# A helical minibinder against a Parasutterella polyprenyl synthetase

The surface covered by the binder was a largely hydrophobic patch on a polyprenyl synthetase family protein from Parasutterella. It comprised the target's N-terminal helical region, a helix partway along the chain and a long helix near the C-terminus, with charged residues around the rim.

The target sequence, possibly a single domain of the protein, was: MSQVAAAVQRIIAPISEDLLAVDREVIDDLQSDIPLIKKISDYIVTAGGKRMRPIVLMLIARALGYQGKEHIFLATMIEYVHTASLLHDDVVDESDLRRGKPTAGFKWGNAAAILTGDFMYSRAFQLMVRTQNLRICEIVAGAVNRVSEGEVIQLLNIHDTTLDEARYFDVIERKTGVLFEVAARMASVVAGASKEVEDKMAEYALCLGRAFQIIDDVLDYTGTKDNIGKNLGTDLREGK

The starting binder, 65 residues long, was: MSEKEEILKFMVSALYFAYNNGVSEEELIESVRKYLEDKGVPEEAQKVFIEAIRILFPFFKERRR

Structure prediction before any mutation:
């Protein structure tokens, strides 16, 4: 095994433990004495399926040589922003289900869902302040602003039959891609990388986010048209 | 571990490997393309993953000097 193959394994191997630490930290930092907030927060964070953005952060940080533990808090922060955006998105989209389960808006009403999302944003900001790092604060504040703009733009475009491809991708970047960018930027900052490296890692992560969105869109399309497509990996290799 | 998580680990690992070993951009892209084809990744997504490599590789190759 080459020296580089061994170095790559040192980056990849600890990710499972890092993810378990994030799962624990997400629960620990989201505690509230307000029963309704705790109930809704617990419901949302136990829904699962929120691991890609933490993985991006952890892999990039370790690939840049980071050896500390602060990336766990940064990953937790991303999960709070992401989950808060999902709570708000479900209200804006008037969704009753997410991954087959009732949305918080459906279960407790839209007001409760919106306010719990605000709580989760505020907790993310508390974690942000604990970093004592103005660049992290700048990155997170900018990300939340862009997510908010994306939600409004998406709302405005719901009835617009003239939406072209460029405007479609602009909405996707503002809503879903920004947190991949944030993961890369925060990983670069915590690893002590230059701004130039940070910017390039951000471009890279945005591409990763777009690629995974395309994969999800293809899976949704094939799953909707054909329940027999259960061998999706084989079908995709065949060019179907 | 989900298949998307495997792809993500591969993408980061491949870039790190190329950065540290002087692998050419063409060699890296070919390796990534073959991996993504084997995983059954849609061609449209493959193009975007390869674009990600084209963004970072010249930048890091230049800075290794």
């Amino acid at each position: 095994m080459s020296q580089v193959a061994a170095a790559v394994q040192r980056i990849i191997a600890p990710i499972s433990e890092d993810l378990l630490a994030v799962d624990r930290e997400v629960i620990d930092d989201l505690q509230s004495d307000i029963p309704l907030i705790k109930k809704i927060s617990d419901y949302i964070v136990t829904a699962g399926g929120k691991r890609m953005r933490p993985i991006v952060l952890m892999l990039i940080a370790r690939a840049l040589g980071y050896q500390g533990k602060e990336h766990i808090f940064l990953a937790t922060m991303i999960e709070y922003v992401h989950t808060a955006s999902l709570l708000h998105d479900d209200v804006v989209d008037e969704s009753d289900l997410r991954r087959g389960k009732p949305t918080a808006g459906f279960k407790w009403g839209n007001a409760a869902a919106i306010l719990t999302g605000d709580f989760m944003y505020s907790r993310a900001f508390q974690l942000m302040v604990r970093t004592q790092n103005l660049r992290i604060c700048e990155i997170v504040a900018g990300a939340v602003n862009r997510v908010s703009e994306g939600e409004v733009i998406q709302l405005l475009n719901i009835h617009d039959t003239t939406l072209d491809e460029a405007r479609y991708f602009d909405v996707i970047e503002r809503k879903t891609g920004v947190l991949f960018e944030v993961a890369a930027r925060m990983a670069s900052v915590v690893a002590g990388a230059s701004k130039e490296v940070e910017d390039k890692m951000a471009e890279y992560a945005l591409c990763l986010g777009r690629a995974f969105q395309i994969i999800d869109d293809v899976l949704d399309y094939t799953g909707t048209k054909d329940n027999i497509g259960k061998n999706l990996g084989t079908d995709l290799r065949e060019g179907k | 571990m989900s298949e998307k998580e495997e792809i993500l680990k591969f993408m980061v690992s491949a870039l790190y490997f190329a950065y540290n070993n002087g692998v050419s951009e063409e060699e890296l892209i070919e390796s990534v393309r073959k991996y993504l084809e084997d995983k059954g990744v849609p061609e449209e997504a493959q193009k975007v993953f390869i674009e990600a490599i084209r963004i970072l590789f010249p930048f890091f190759k230049e800075r290794r000097r």

None of these binders was made or assayed, and all structures and binding effects are predictions. A script chose the mutations, always in the binder, and each mutant was compared with the working design, the best found up to that point.

## The charged rim and the target's N-terminal region

The mutant carrying Glu5Lys, Glu37Tyr and Phe59Tyr was expected to be a weaker binder and was set aside. Binder Glu5 had formed a salt bridge with target Arg51, which lysine could not replace, and binder Lys4 now lay near the like-charged target Lys50. Tyr37 had no lasting contact, and Tyr59 lost target Val197. Charge mismatch was a plausible, though unisolated, cause.

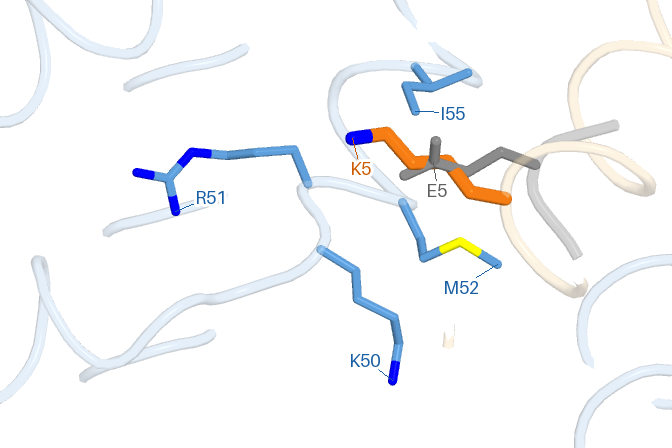
Glu5Lys beside target Lys50, Arg51, Met52 and Ile55, with the old side chain in gray, the new one in orange and target residues in blue. These views use one predicted model apiece and draw its polar contacts as dashes; the text follows the consensus of the predictions, so the two can differ.

Together, Lys9Ala, Leu15Phe and Phe17Leu were predicted to boost binding, and this mutant became the working design. Ala9 kept target Ile12 but left Leu59, while Leu17 traded target Val4 for Ala7. Phe15 lacked the contact that leucine had made with target Tyr204. Removing a charge from hydrophobic surroundings may have helped, but no single mutation could be credited.

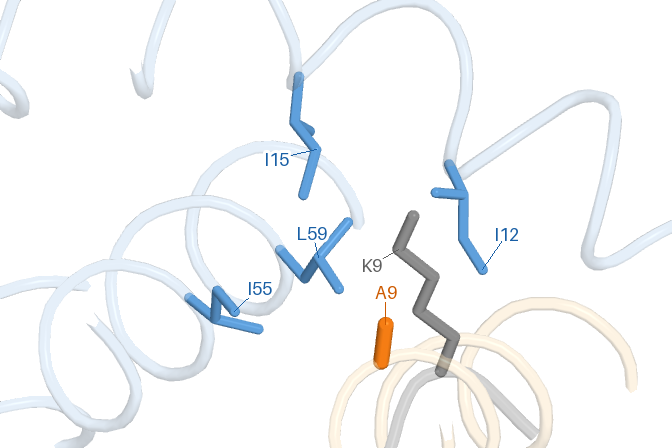
Lys9Ala with target Ile12, Ile15, Ile55 and Leu59.

Ser13Gly was expected to enhance affinity and was also carried forward. Serine had rested against target Val8, whereas glycine only grazed Val4, Ala7, Val8 and Ile11. Binder Phe15 gained target Leu64, although some other contacts lapsed. Glycine usually destabilizes a helix, but removing a hydroxyl from this nonpolar spot may have let the surfaces fit better.

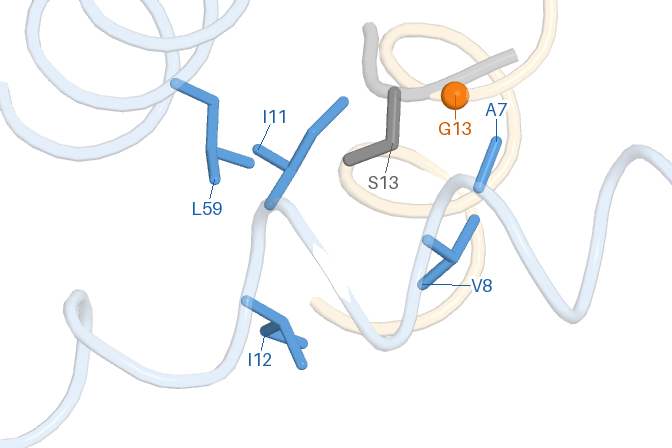
Ser13Gly with target Ala7, Val8, Ile11, Ile12 and Leu59.

## Around target Phe212

For Met1His, Phe49His and Arg63Tyr, the predicted effect was strongly negative, and the mutant was discarded. It could not be placed reliably on the target. In the working design, binder Met1 touched target Ile12, Arg63 hydrogen-bonded to target Ser194, and Phe49 sat among target Leu208, Ala211, Phe212 and Ile215. A polar imidazole probably suited that hydrophobic site poorly.

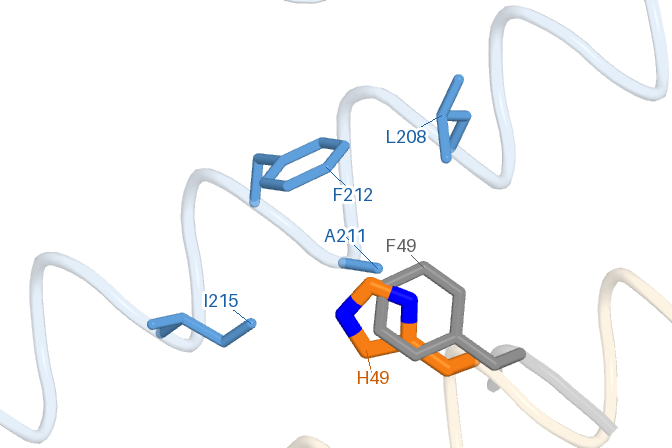
Phe49His with target Leu208, Ala211, Phe212 and Ile215.

Ile7Arg, Ala14Val and Glu44Leu were expected to reduce affinity sharply and were not kept. Again no dependable binding mode emerged. Binder Ile7 had leaned on target Phe212, Ala14 had brushed target Val4, and Glu44 had lain against target Ile214. Placing a charge at the hydrophobic position 7 was one possible liability.

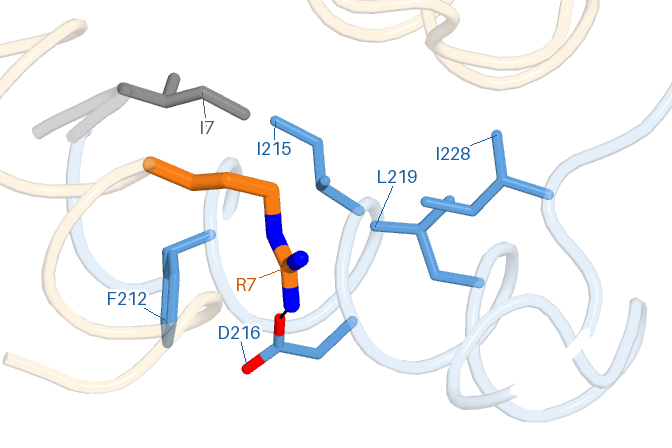
Ile7Arg with target Phe212, Ile215, Asp216 and Leu219.

Predicted binding was much weaker with Leu8Tyr, Phe15Leu and Pro42Glu, so the working design stood. Tyr8 retained target Met52, Val56 and Phe212 but exchanged Ile55 for Leu208, and the salt bridge from binder Glu5 to target Arg51 disappeared. Leu15 no longer reached target Ala63 and Leu64, while Glu42 still met target Val218. Both crowding at position 8 and lost reach at position 15 may have contributed.

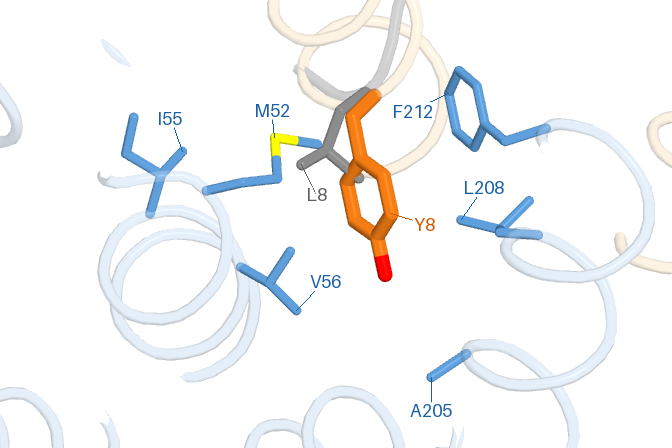
Leu8Tyr with target Met52, Ile55, Val56, Leu208 and Phe212.

## The target's long helix

The pair Phe49Met and Ala52Val was predicted to diminish binding greatly and was rejected. The binder shifted on the target. Met49 held target Phe212 and Ile215 but lost Leu208 and Ala211. Binder Ala52 had nestled against target Tyr204 and Cys207, whereas valine merely skimmed Ala211, suggesting that the branched side chain did not fit the same space.

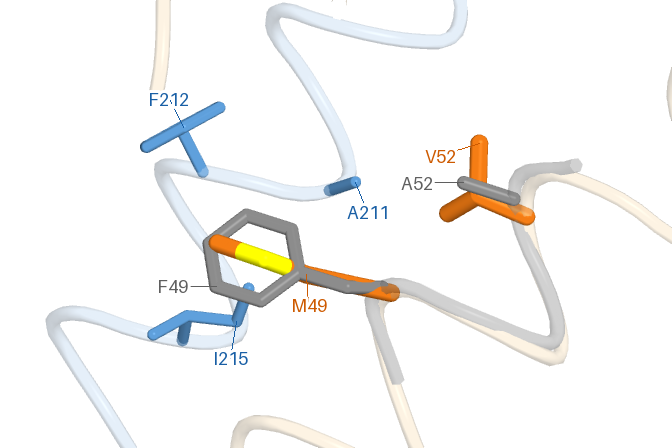
Phe49Met and Ala52Val with target Ala211, Phe212 and Ile215, the old binder superposed on the new pose.

The mutant with Ala9Leu, Val48Phe and Ala52Phe was expected to be a far weaker binder and was dropped. Its position on the target was uncertain. Binder Ala9 had made only glancing contacts, but Val48 had lain against target Cys207, Arg210 and Ala211, a helical turn from Ala52. Aromatic rings at both positions could have held the helices apart.

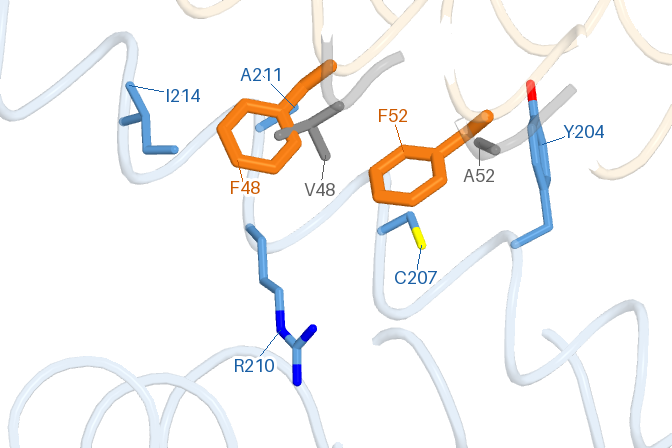
Val48Phe and Ala52Phe with target Tyr204, Cys207, Arg210, Ala211 and Ile214.

Ile7Thr, Lys39Tyr and Phe59Tyr also had a large negative predicted effect and were not retained. No trustworthy complex was obtained. Binder Lys39 had had no persistent partner, whereas Ile7 had touched target Phe212, and Phe59 had covered target Glu196, Val197 and Lys200. Both hydrophobic positions gained a hydroxyl, but their effects could not be separated.

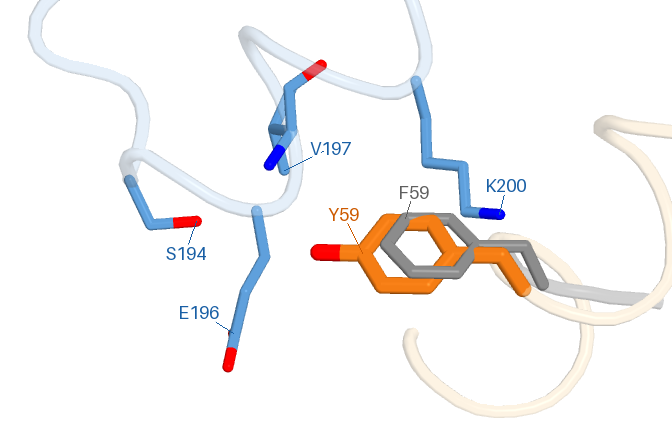
Phe59Tyr with target Ser194, Glu196, Val197 and Lys200.

Ala52Tyr alone was expected to reduce affinity severely, and alanine stayed. Tyrosine kept target Cys207 but lost Tyr204. Elsewhere, binder Phe15 parted from target Ala63 and Leu64, and binder Val48 from target Arg210. This isolated change supported the inference, consistent with the valine and phenylalanine mutants, that position 52 had room only for a small residue.

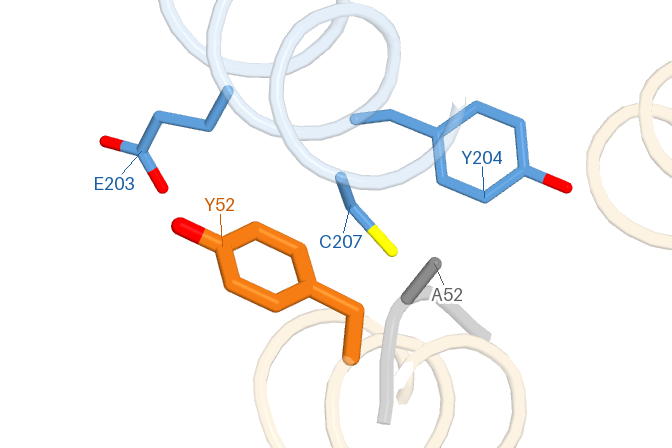
Ala52Tyr with target Glu203, Tyr204 and Cys207.

With Met1Gln and Val48Ala, predicted binding was weaker, and neither was adopted. Gln1 left target Ile12 and hardly reached Lys50, while Ala48 kept target Ala211 but lost Cys207 and Arg210. The salt bridge to target Arg51 was also absent. Alongside the phenylalanine mutant, this tentatively suggested that a medium-sized residue suited position 48.

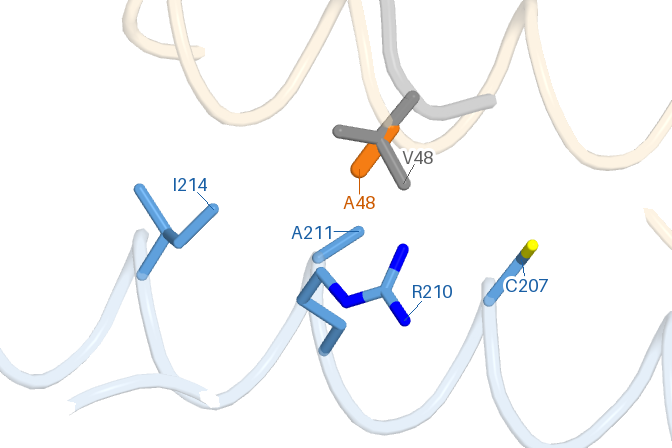
Val48Ala with target Cys207, Arg210, Ala211 and Ile214.

## The binder's first helix and the neighboring surfaces

Leu17Phe, a return to the starting residue, was predicted to diminish binding, so leucine remained. The ring kept target Val4 and Ala7 but lost Gln3, and binder Phe15 lost target Ala63 and Leu64. The bulkier residue may have disturbed the seating of the first helix.

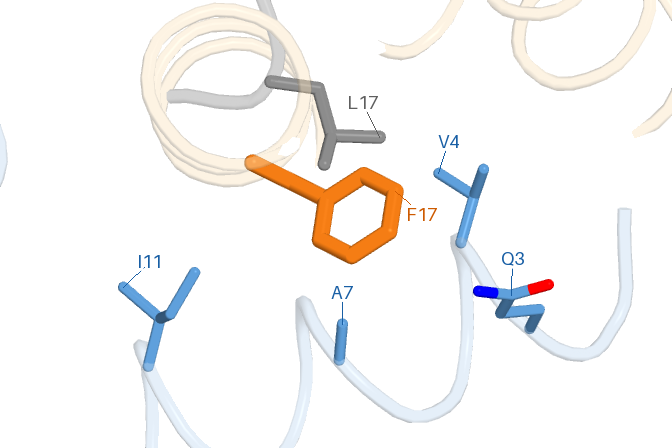
Leu17Phe with target Gln3, Val4, Ala7 and Ile11.

The predicted effect of Val12Ala was negative, and it was not kept. Valine had touched target Leu59 and Ile60, but alanine reached only Leu59. Removing the methyl groups probably left hydrophobic space unfilled, for which a new contact between binder Lys34 and target Met1 did not compensate.

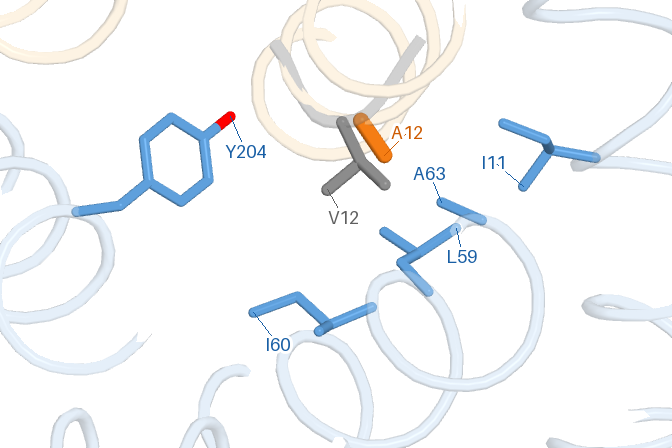
Val12Ala with target Ile11, Leu59, Ile60, Ala63 and Tyr204.

Leu28Ile with Val41Thr left predicted binding essentially unchanged, and the working design was retained. Position 28 went from a marginal contact with target Val4 to no steady one. In the binder's loop, Thr41 met target Ile215 as valine had, presumably because the two are similar in shape.

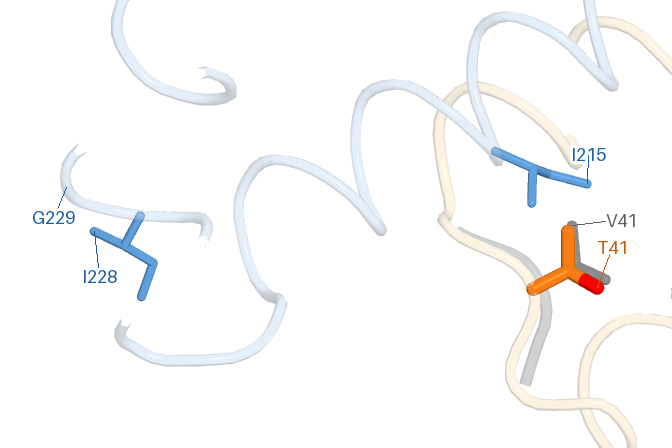
Val41Thr with target Ile215, Ile228 and Gly229.

The mutant combining Ala14Val and Phe49Ala was expected to be a weaker binder and was set aside. Val14 only brushed target Val8 and Tyr204. Ala49 surrendered the ring's contacts with target Leu208, Phe212 and Ile215, keeping a faint one with Ala211. The penalty was smaller than in the mutants containing His49 or Met49, so their accompanying mutations may have added to those losses.

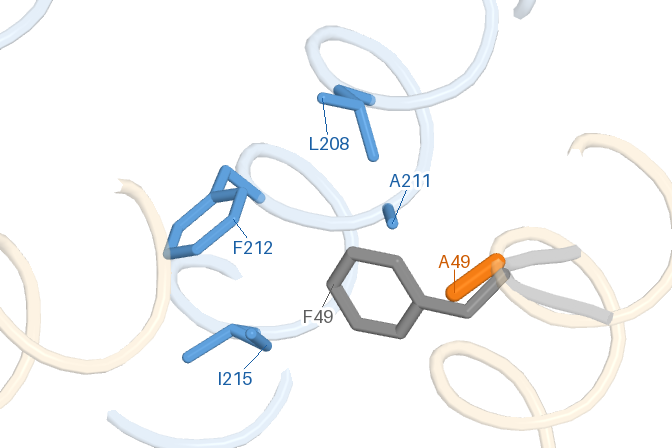
Phe49Ala with target Leu208, Ala211, Phe212 and Ile215.

## Target Glu203 and the margins of the interface

Ile55Ser and Leu56Val were expected to enhance affinity, and their mutant became the working design. Binder Ile55 had simply lain against target Glu203, whereas serine donated a hydrogen bond to it. Val56 preserved the contact with target Tyr204. Binder Leu8 gained target Phe180 and Leu208, although Phe15 lost target Leu64. A polar partner for the glutamate and reduced bulk were both plausible explanations.

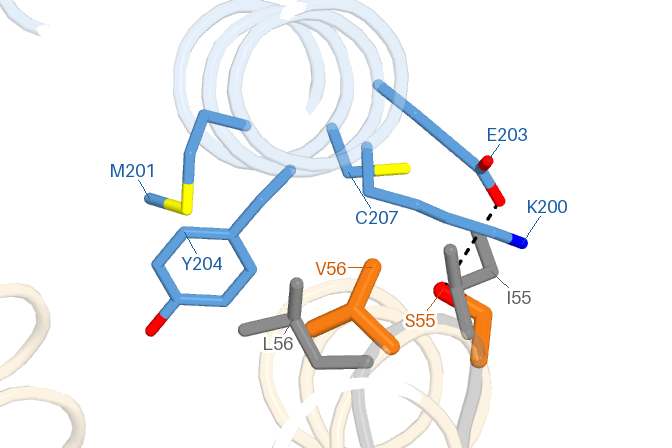
Ile55Ser and Leu56Val with target Lys200, Met201, Glu203, Tyr204 and Cys207.

Phe10Gln was predicted to diminish binding and was discarded. The ring had covered target Ala5 and Val8, but glutamine retained only Val8, and binder Leu8 lost target Phe180 and Leu208. This nonpolar patch appeared to prefer a hydrophobic partner.

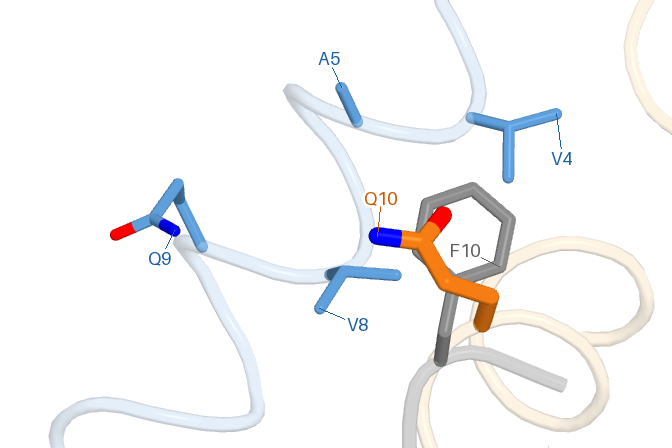
Phe10Gln with target Val4, Ala5, Val8 and Gln9.

For Lys4Glu, Glu5Gln and Arg63Tyr, predicted binding was weaker, and the working design stood. Binder Lys4 had formed a salt bridge with target Asp216. Glu4 paired with target Lys50 instead, but placed a negative charge near that aspartate. Gln5 lost target Arg51 and Met52 while hydrogen-bonding to the Lys50 backbone, and position 63 remained marginal. Repulsion from Asp216 may have helped outweigh the new polar contacts.

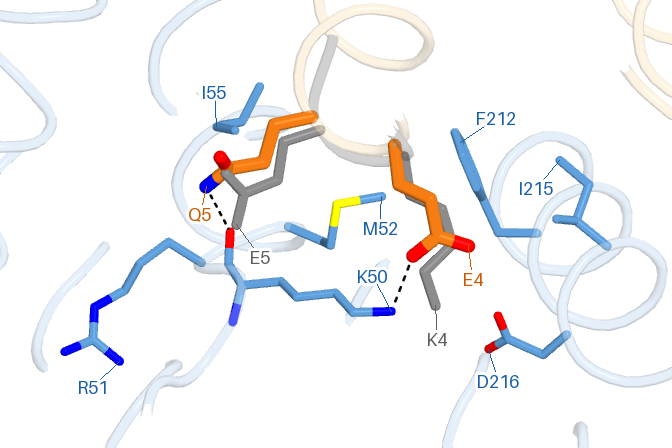
Lys4Glu and Glu5Gln with target Lys50, Arg51, Met52, Ile55, Phe212 and Asp216.

## What the target favored

The best design carried Lys9Ala, Ser13Gly, Leu15Phe, Phe17Leu, Ile55Ser and Leu56Val. It had a confidently modeled interface and was expected to be a far stronger binder than the starting design.

Its sequence was: MSEKEEILAFMVGAFYLAYNNGVSEEELIESVRKYLEDKGVPEEAQKVFIEAIRSVFPFFKERRR

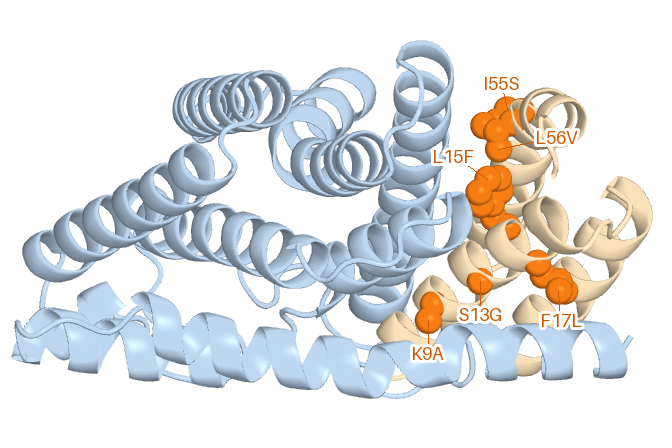
The final complex, with the target in pale blue, the binder in pale orange and side chains differing from the start as orange spheres.

The predictions favored a hydrophobic center, with binder Ile7, Leu8 and Phe49 around target Phe212, Val12 against target Leu59 and Ile60, and Phe15 reaching target Ala63, Met201 and Tyr204. Along the target's N-terminal helix, they favored phenylalanine at binder position 10, glycine at 13 and leucine at 17. Along its long helix, they favored valine at binder position 48, alanine at 52, and Ser55 with Val56, the serine bonding to target Glu203. At the rim, the preferred arrangement placed binder Lys4 opposite target Asp216 and Glu5 beside target Arg51.

The clearest things to avoid, according to the predictions, were bulk at binder position 52, phenylalanine at 17, a shortened side chain at 12 and a polar one at 10. Polar residues at 7, 49 or 59 and charge reversals at 4 or 5 also looked unfavorable, although these appeared only in combination with other mutations.